# A nanobody against a bacterial UPF0102 protein

The starting design was a nanobody (VHH) modelled against the bacterial UPF0102 protein SAMN05421783_113124, where it lay across a helix and the neighboring loops and strands. All structures and binding outcomes described here came from computation, not measurement.

Target sequence: MSGDAHRPSSGTTDQAVGPRGVGDAKERLAEDYLKRRHLQPIVRNHRCRFGEIDLVMRDGATLVFVEVRYRRSERFGTAAETVDRRKQQRLTAAASHYLQAHPTVLPCRFDVVAVSGEDRIEWIKNAFSVET

Starting nanobody: EVQLLESGGGEVQPGGSLRLSCAASGFTISNVNMSWYRQAPGKQREWVSVIFGDGDTEYAESVKGRFTISRDNAKNTLYLQMSSLRAEDTAVYYCAKPTFLRVPGGFRYFIYWGQGTLVTVKP

Predicted complex (target, then binder):
């Protein structure tokens, strides 16, 4: 995963965690938002060598792979609509890795949750189609 | 029908090399993710390598630097070049096509598997 790296001076022993700590906070906001909309959490931060799934949740009988995006600008919604093809391939490979370890007959989908500021969330269901 | 037919397995001494082939039919391998898995006796099937539709590759840590995944689009064939083989590489090797079937509102996931080809690295 590539993200904003907050790198304090070397040698620090403070409790601050760089971009991963900030990303965790945004992922928790997204998870809480989805839980209030009745999705059930399964796992956070499923990682493999070719990608990461931020959240895996269940929406009734559908397994949902969630990409959490955040914007630092004031414009809400625009970045949430563009998961580029390379990112789509990586997310699809990470989902494949998850599904091989956790076989299921359930239908699945990819959602995007865009976070702007701490109280602005946009949820895009079925944000991109998988390639067959 | 999607079919995957592996070949190239056999017995080899430690340090030796083998090339596995997987002839694909029923689809074109050039723009899809294709993978190799293996299953050692008494163990669960484990992922070995993937080649993505865009040509990027990834490897399990245990084989990185020793195995190379590739494909020949003209022959619709996936390869695994194995070198510096070790006893721990003894397994049945499977060609795999992870498949995402579009359905209303999402997809279903399953894997087409080949029959496997046995690789034995002698002690």
């Amino acid at each position: 995963m590539s993200g904003d790296a907050h790198r304090p001076s070397s040698g620090t022993t403070d409790q601050a965690v760089g971009p991963r700590g900030v990303g965790d906070a945004k992922e928790r906001l997204a998870e809480d938002y989805l839980k209030r909309r009745h999705l059930q959490p399964i796992v956070r931060n499923h990682r493999c060598r070719f990608g990461e799934i931020d959240l895996v949740m269940r929406d009734g009988a559908t397994l949902v792979f969630v990409e959490v995006r955040y914007r630092r600008s004031e414009r809400f919604g625009t970045a949430a609509e563009t998961v580029d093809r390379r990112k789509q391939q990586r997310l699809t490979a990470a989902a494949s890795h998850y599904l091989q370890a956790h076989p299921t007959v359930l239908p699945c989908r990819f959602d995007v949750v865009a976070v702007s500021g701490e109280d602005r969330i946009e949820w895009i269901k079925n944000a991109f189609s998988v390639e067959t | 029908e999607v079919q995957l037919l592996e070949s190239g397995g056999g017995e080899v001494q430690p340090g030796g090399s083998l090339r596995l082939s997987c002839a694909a039919s029923g689809f074109t391998i050039s723009n899809v993710n294709m993978s190799w898995y293996r299953q050692a006796p008494g163990k669960q099937r484990e992922w070995v390598s993937v080649i993505f539709g865009d040509g990027d590759t990834e490897y399990a840590e245990s084989v990185k630097g020793r195995f190379t995944i590739s494909r020949d689009n003209a022959k619709n064939t996936l390869y695994l070049q194995m070198s510096s083989l070790r006893a721990e590489d003894t397994a049945v090797y499977y060609c795999a096509k992870p498949t995402f079937l579009r359905v209303p509102g999402g997809f279903r996931y399953f894997i087409y598997w080949g029959q496997g080809t046995l690789v034995t690295v002698k002690p």

Residues are numbered sequentially along each chain, not by an antibody scheme.

The nanobody's CDR2 and nearby framework met a basic patch, with Asp54, Asp56, Glu58 and Glu61 forming salt bridges among target Arg49, Arg86 and Arg90. Binder Trp47, Val50 and Phe52 gathered around target Phe50. Along the helix, CDR3 residues Phe100 and Tyr109 covered target Thr92, Ser96 and Leu99, and framework Tyr37 hydrogen-bonded to target Gln100. Phe107, also in CDR3, rested on the target's strands. This design was the first lead, and each variant was built on and compared with the current lead.

1. The first variant combined D56S in CDR2 with F100Y in CDR3. Asp56 had formed salt bridges to target Arg86 and Arg90, and Phe100 had lain against target Thr92, Ser96 and Val130. The pair was computed to be unfavorable and was dropped. Ser56 made only a hydrogen bond to Arg90, Tyr100 hydrogen-bonded to Ser96 instead of packing against it, and binder Phe107 lost touch with target Phe65. Weaker charge pairing may have contributed, but the effects of the two replacements could not be separated.

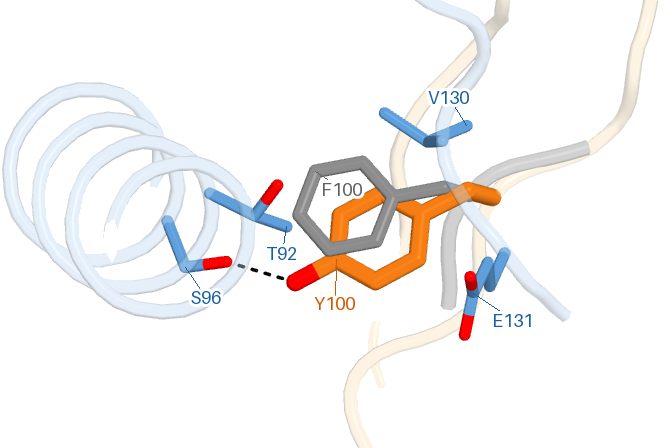
F100Y beside target Thr92, Ser96 and Val130, with the old side chain gray, the new one orange and the target's residues blue. Throughout, dashed lines are the polar contacts of just the one model drawn; the text counts only contacts that most of the models share.

2. Y109F removed the hydroxyl from a CDR3 tyrosine that had hydrogen-bonded to target Ser96 and leaned on Ser96 and Leu99. Computed binding was essentially unchanged, and the current lead stayed. Phe109 kept the packing without the hydrogen bond, suggesting that this bond added little.

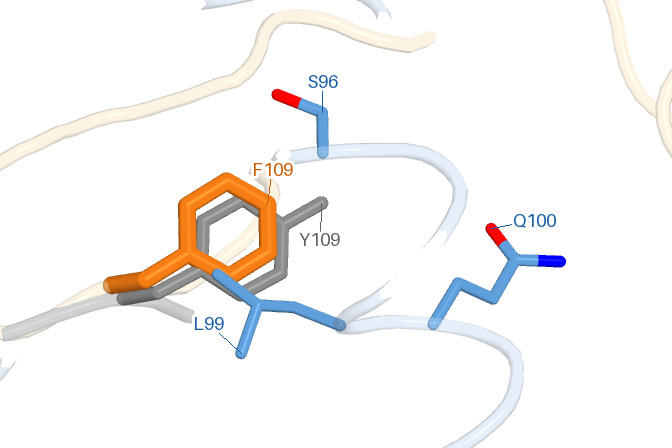
Y109F with target Ser96, Leu99 and Gln100.

3. I111L altered a CDR3 residue that had only grazed target Gln100. The variant scored below the current lead and was set aside. Leu111 found no lasting contact. Elsewhere, binder Trp47 parted from target Arg49, and binder Glu58 lost its salt bridge to target Arg90. The different branching may have shifted how the whole nanobody sat.

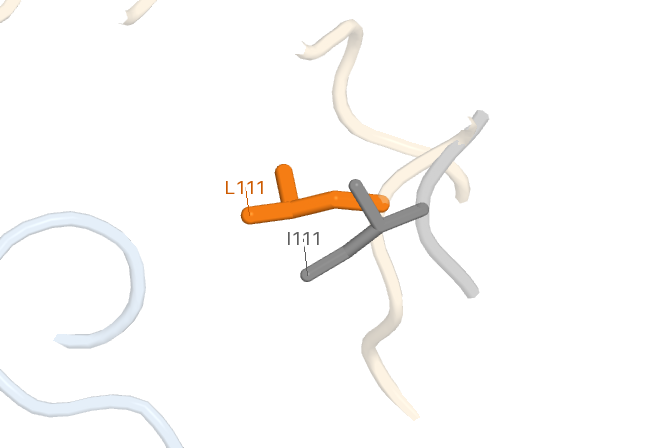
I111L, with the old binder laid onto the new pose and no target residue near enough to be drawn.

4. E58A in CDR2 was paired with F107R in CDR3. Glu58 had touched target Arg49 and Phe50 and formed a salt bridge with Arg90. Phe107 had nestled among target Phe65, Cys108, Arg109, Phe110 and Val130, with a backbone-to-backbone hydrogen bond to Cys108. The predicted loss was large, and neither replacement was kept. The variant could not be placed reliably on the target, so its contacts were unknown. Putting a charge into a mostly nonpolar site and deleting a salt bridge were both plausible causes.

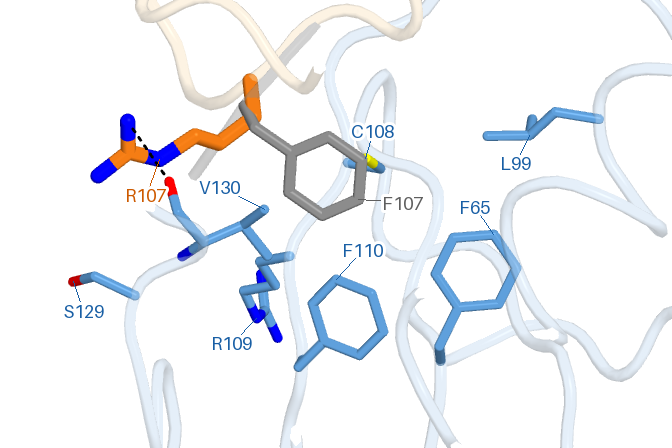
F107R among target Phe65, Cys108, Arg109, Phe110 and Val130.

5. Y109I put a branched aliphatic side chain in place of the ring that lay on target Ser96 and Leu99. It came out about level in the prediction and was not adopted. Ile109 touched target Ala95 and Leu99, binder Trp113 reached target Gln100, and binder Arg108 shifted its packing from target Pro107 to Val105. Binder Glu58 lost its bridge to target Arg90, and binder Phe107 its contact with target Phe65. These gains and losses may have cancelled.

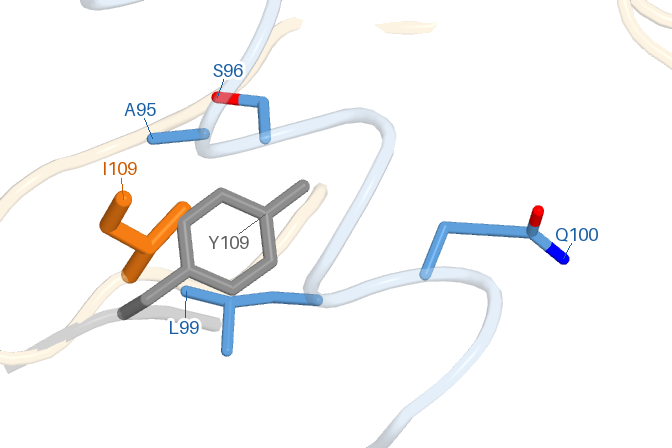
Y109I with target Ala95, Ser96, Leu99 and Gln100.

6. F52Y and F100Y each added a hydroxyl to an interface ring. Phe52 in CDR2 had contacted target Phe50, Arg90 and Ala93, while Phe100 had covered target Thr92, Ser96 and Val130. Computed binding went down, so both phenylalanines stayed. Tyr52 no longer touched Ala93, Tyr100 again traded packing on Ser96 for a hydrogen bond, and binder Glu58 lost its bridge to Arg90. Hydroxyls may have been costly to bury here. F100Y had now appeared in two losing variants, though in neither was it alone.

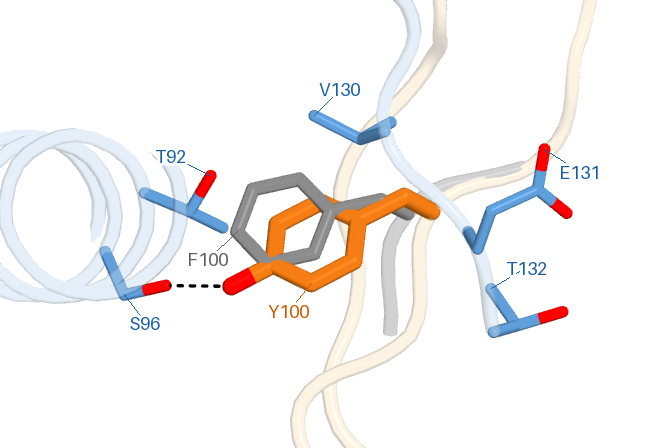
F100Y with target Thr92, Ser96, Val130, Glu131 and Thr132.

7. I111F placed a ring where isoleucine had lightly brushed target Gln100. The variant came out behind in the prediction and was discarded. Phe111 did pack against Gln100, so the contacts did not explain the loss. Taken with the leucine result, this hinted that isoleucine's β-branched shape supported the base of CDR3.

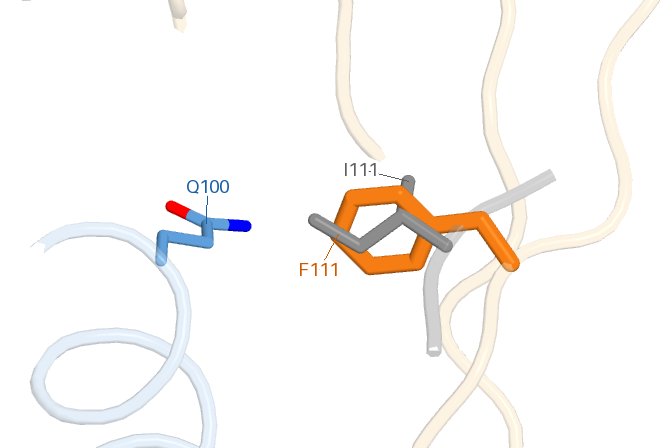
I111F beside target Gln100.

8. F100P exchanged the CDR3 ring lying on target Thr92, Ser96 and Val130 for proline. Computed binding fell sharply, and Phe100 was retained. No dependable bound arrangement emerged. Proline removes the aromatic surface and also restricts the backbone, and either effect could have disrupted the loop's fit.

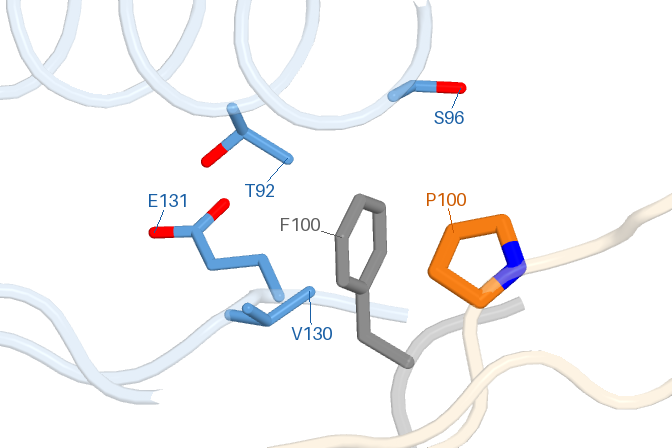
F100P with target Thr92, Ser96, Val130 and Glu131.

9. P98S replaced a CDR3 proline that had made only glancing contact with target Ser96. The result was a predicted loss, leaving the current lead in place. Ser98 was just as marginal a partner for Ser96, so the contacts offered no explanation. Serine may have loosened the loop without adding useful surface.

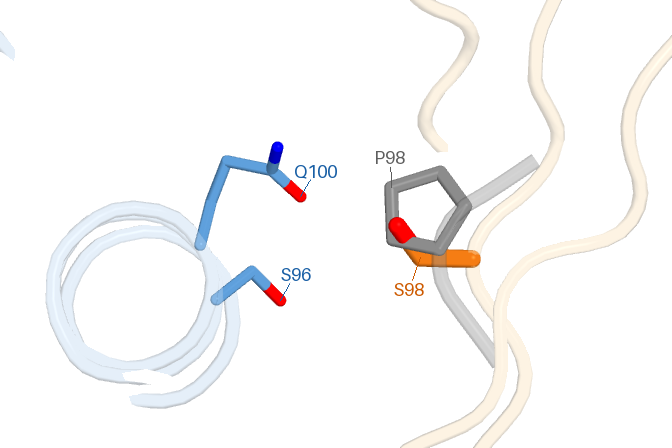
P98S near target Ser96 and Gln100.

10. G53Y added a large side chain in CDR2, where glycine had scarcely reached target Gln89. The variant scored about the same as the current lead and was not carried forward. Tyr53 and its neighbor Phe52 both packed against Gln89. Covering more of this flexible polar side chain apparently brought little net benefit.

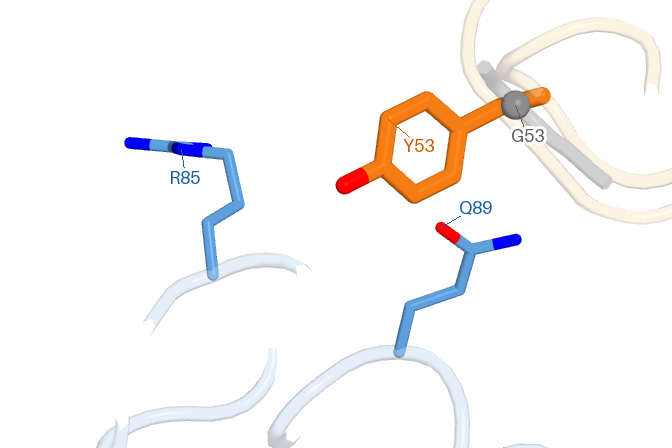
G53Y with target Arg85 and Gln89.

11. N33F changed a CDR1 asparagine that had skimmed target Gln89 and Ala93. The replacement was computed to be favorable, and the variant became the current lead. Phe33 lay against target Thr92, Ala93 and Ser96. These short side chains probably left room on the helix for a flat, nonpolar ring where asparagine had covered little.

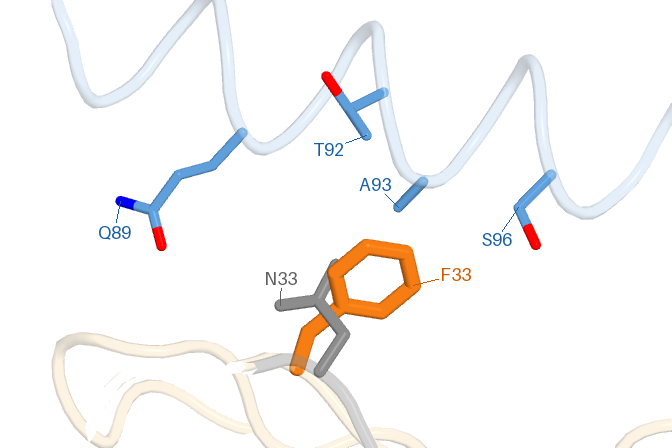
N33F with target Gln89, Thr92, Ala93 and Ser96.

12. Y109H, made with Phe33 in place, replaced the tyrosine that had hydrogen-bonded to target Ser96 and rested on Ser96 and Leu99. Computed binding went up, and His109 joined the current lead. Histidine made the same contacts, while binder Phe100 regained the packing on Ser96 seen in the starting design. Since phenylalanine and isoleucine had been neutral, a smaller ring that still hydrogen-bonded may have fitted best, although those variants had lacked Phe33.

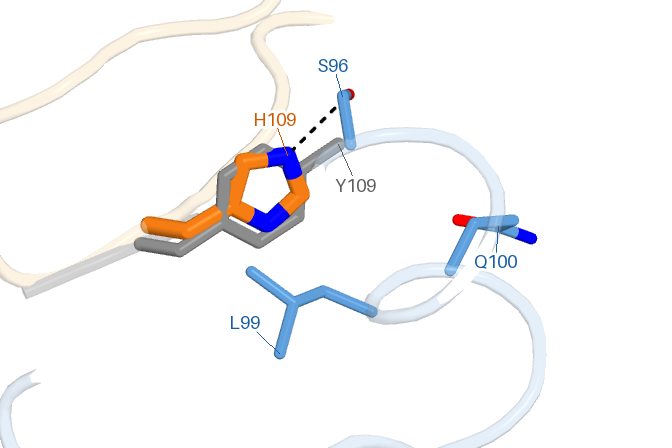
Y109H with target Ser96, Leu99 and Gln100.

13. K97Q and P98W changed adjacent CDR3 residues that had been in faint contact with target Thr132 and Ser96, respectively. The variant came out ahead in the prediction, and both replacements entered the current lead. Gln97 had no stable target contact, whereas Trp98 spanned target Phe50, Ala93 and Ser96. Binder Asp54 gave up its salt bridge to target Arg86 for packing and a backbone hydrogen bond with target Gln89. The indole plausibly filled space between the helix and Phe50, but removing the lysine's charge could also have helped.

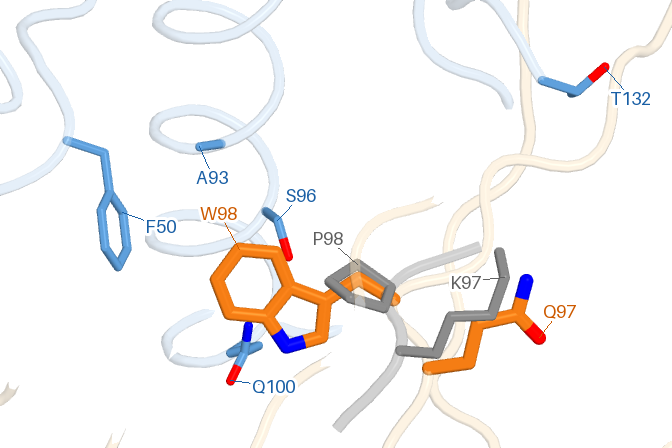
P98W and K97Q with target Phe50, Ala93, Ser96, Gln100 and Thr132.

14. R102V shortened a CDR3 side chain that had hydrogen-bonded to the backbone of target Val130. The prediction hardly moved, and Arg102 stayed. Val102 was only just in contact with Val130, which suggested that the hydrogen bond was dispensable, perhaps because water could replace it.

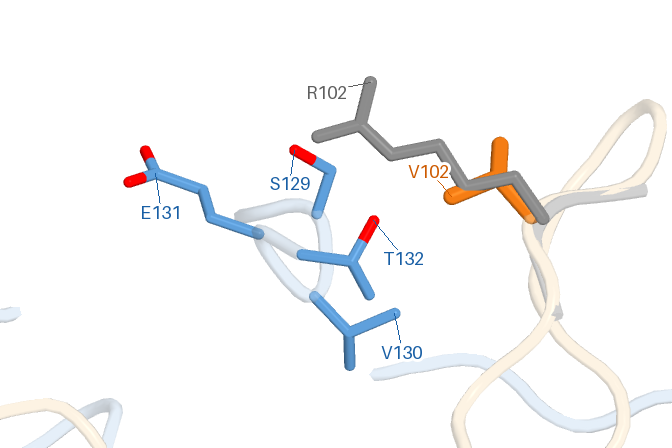
R102V with target Ser129, Val130, Glu131 and Thr132.

15. W98N substituted a small amide for the indole lying across target Phe50, Ala93 and Ser96. It scored below the current lead and was not kept. Asn98 hydrogen-bonded to target Ser96 and Gln100 but packed only against Ser96. Binder Phe33 and Asp54 lost their contacts with target Gln89, while binder Arg102 gained a salt bridge to target Glu131. The new polar bonds apparently did not make up for the lost packing. Because Gln97 was unchanged, this comparison supported a contribution from tryptophan itself.

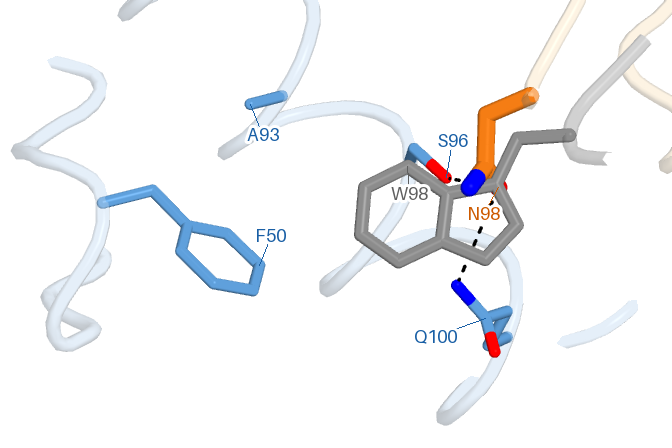
W98N with target Phe50, Ala93, Ser96 and Gln100.

The best design overall was variant 13, carrying N33F, K97Q, P98W and Y109H. It scored far above the starting design, and its interface was predicted with confidence.

Final nanobody: EVQLLESGGGEVQPGGSLRLSCAASGFTISNVFMSWYRQAPGKQREWVSVIFGDGDTEYAESVKGRFTISRDNAKNTLYLQMSSLRAEDTAVYYCAQWTFLRVPGGFRHFIYWGQGTLVTVKP

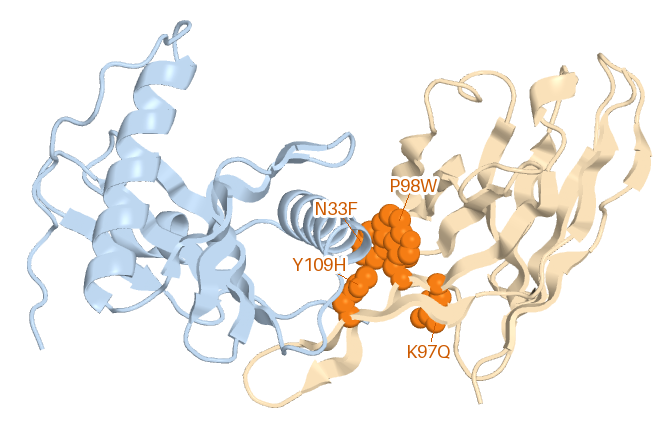
The whole final complex, with the target pale blue, the binder pale orange and the side chains that differ from the start as orange spheres.

Against this target, the predictions favored aromatic cover over the small helix residues Thr92, Ala93 and Ser96. The binder supplied it through Phe33, Trp98 and Phe100, with histidine preferred at the otherwise tolerant position 109. The best design also kept Phe107 against the target's strands, Trp47, Val50 and Phe52 around target Phe50, and acidic residues at 56, 58 and 61 facing the target's arginines, although none of these was tested alone.

The predictions disfavored proline at binder position 100, small polar residues at 98, and leucine or phenylalanine in place of Ile111. They also disfavored paired replacements that removed an acid or made interface rings more polar, most strongly E58A with F107R. Extra contact or an extra hydrogen bond was not enough in itself: the favored binder laid rings closely over the helix while keeping its nonpolar contacts on the strands and its acids opposite the basic patch.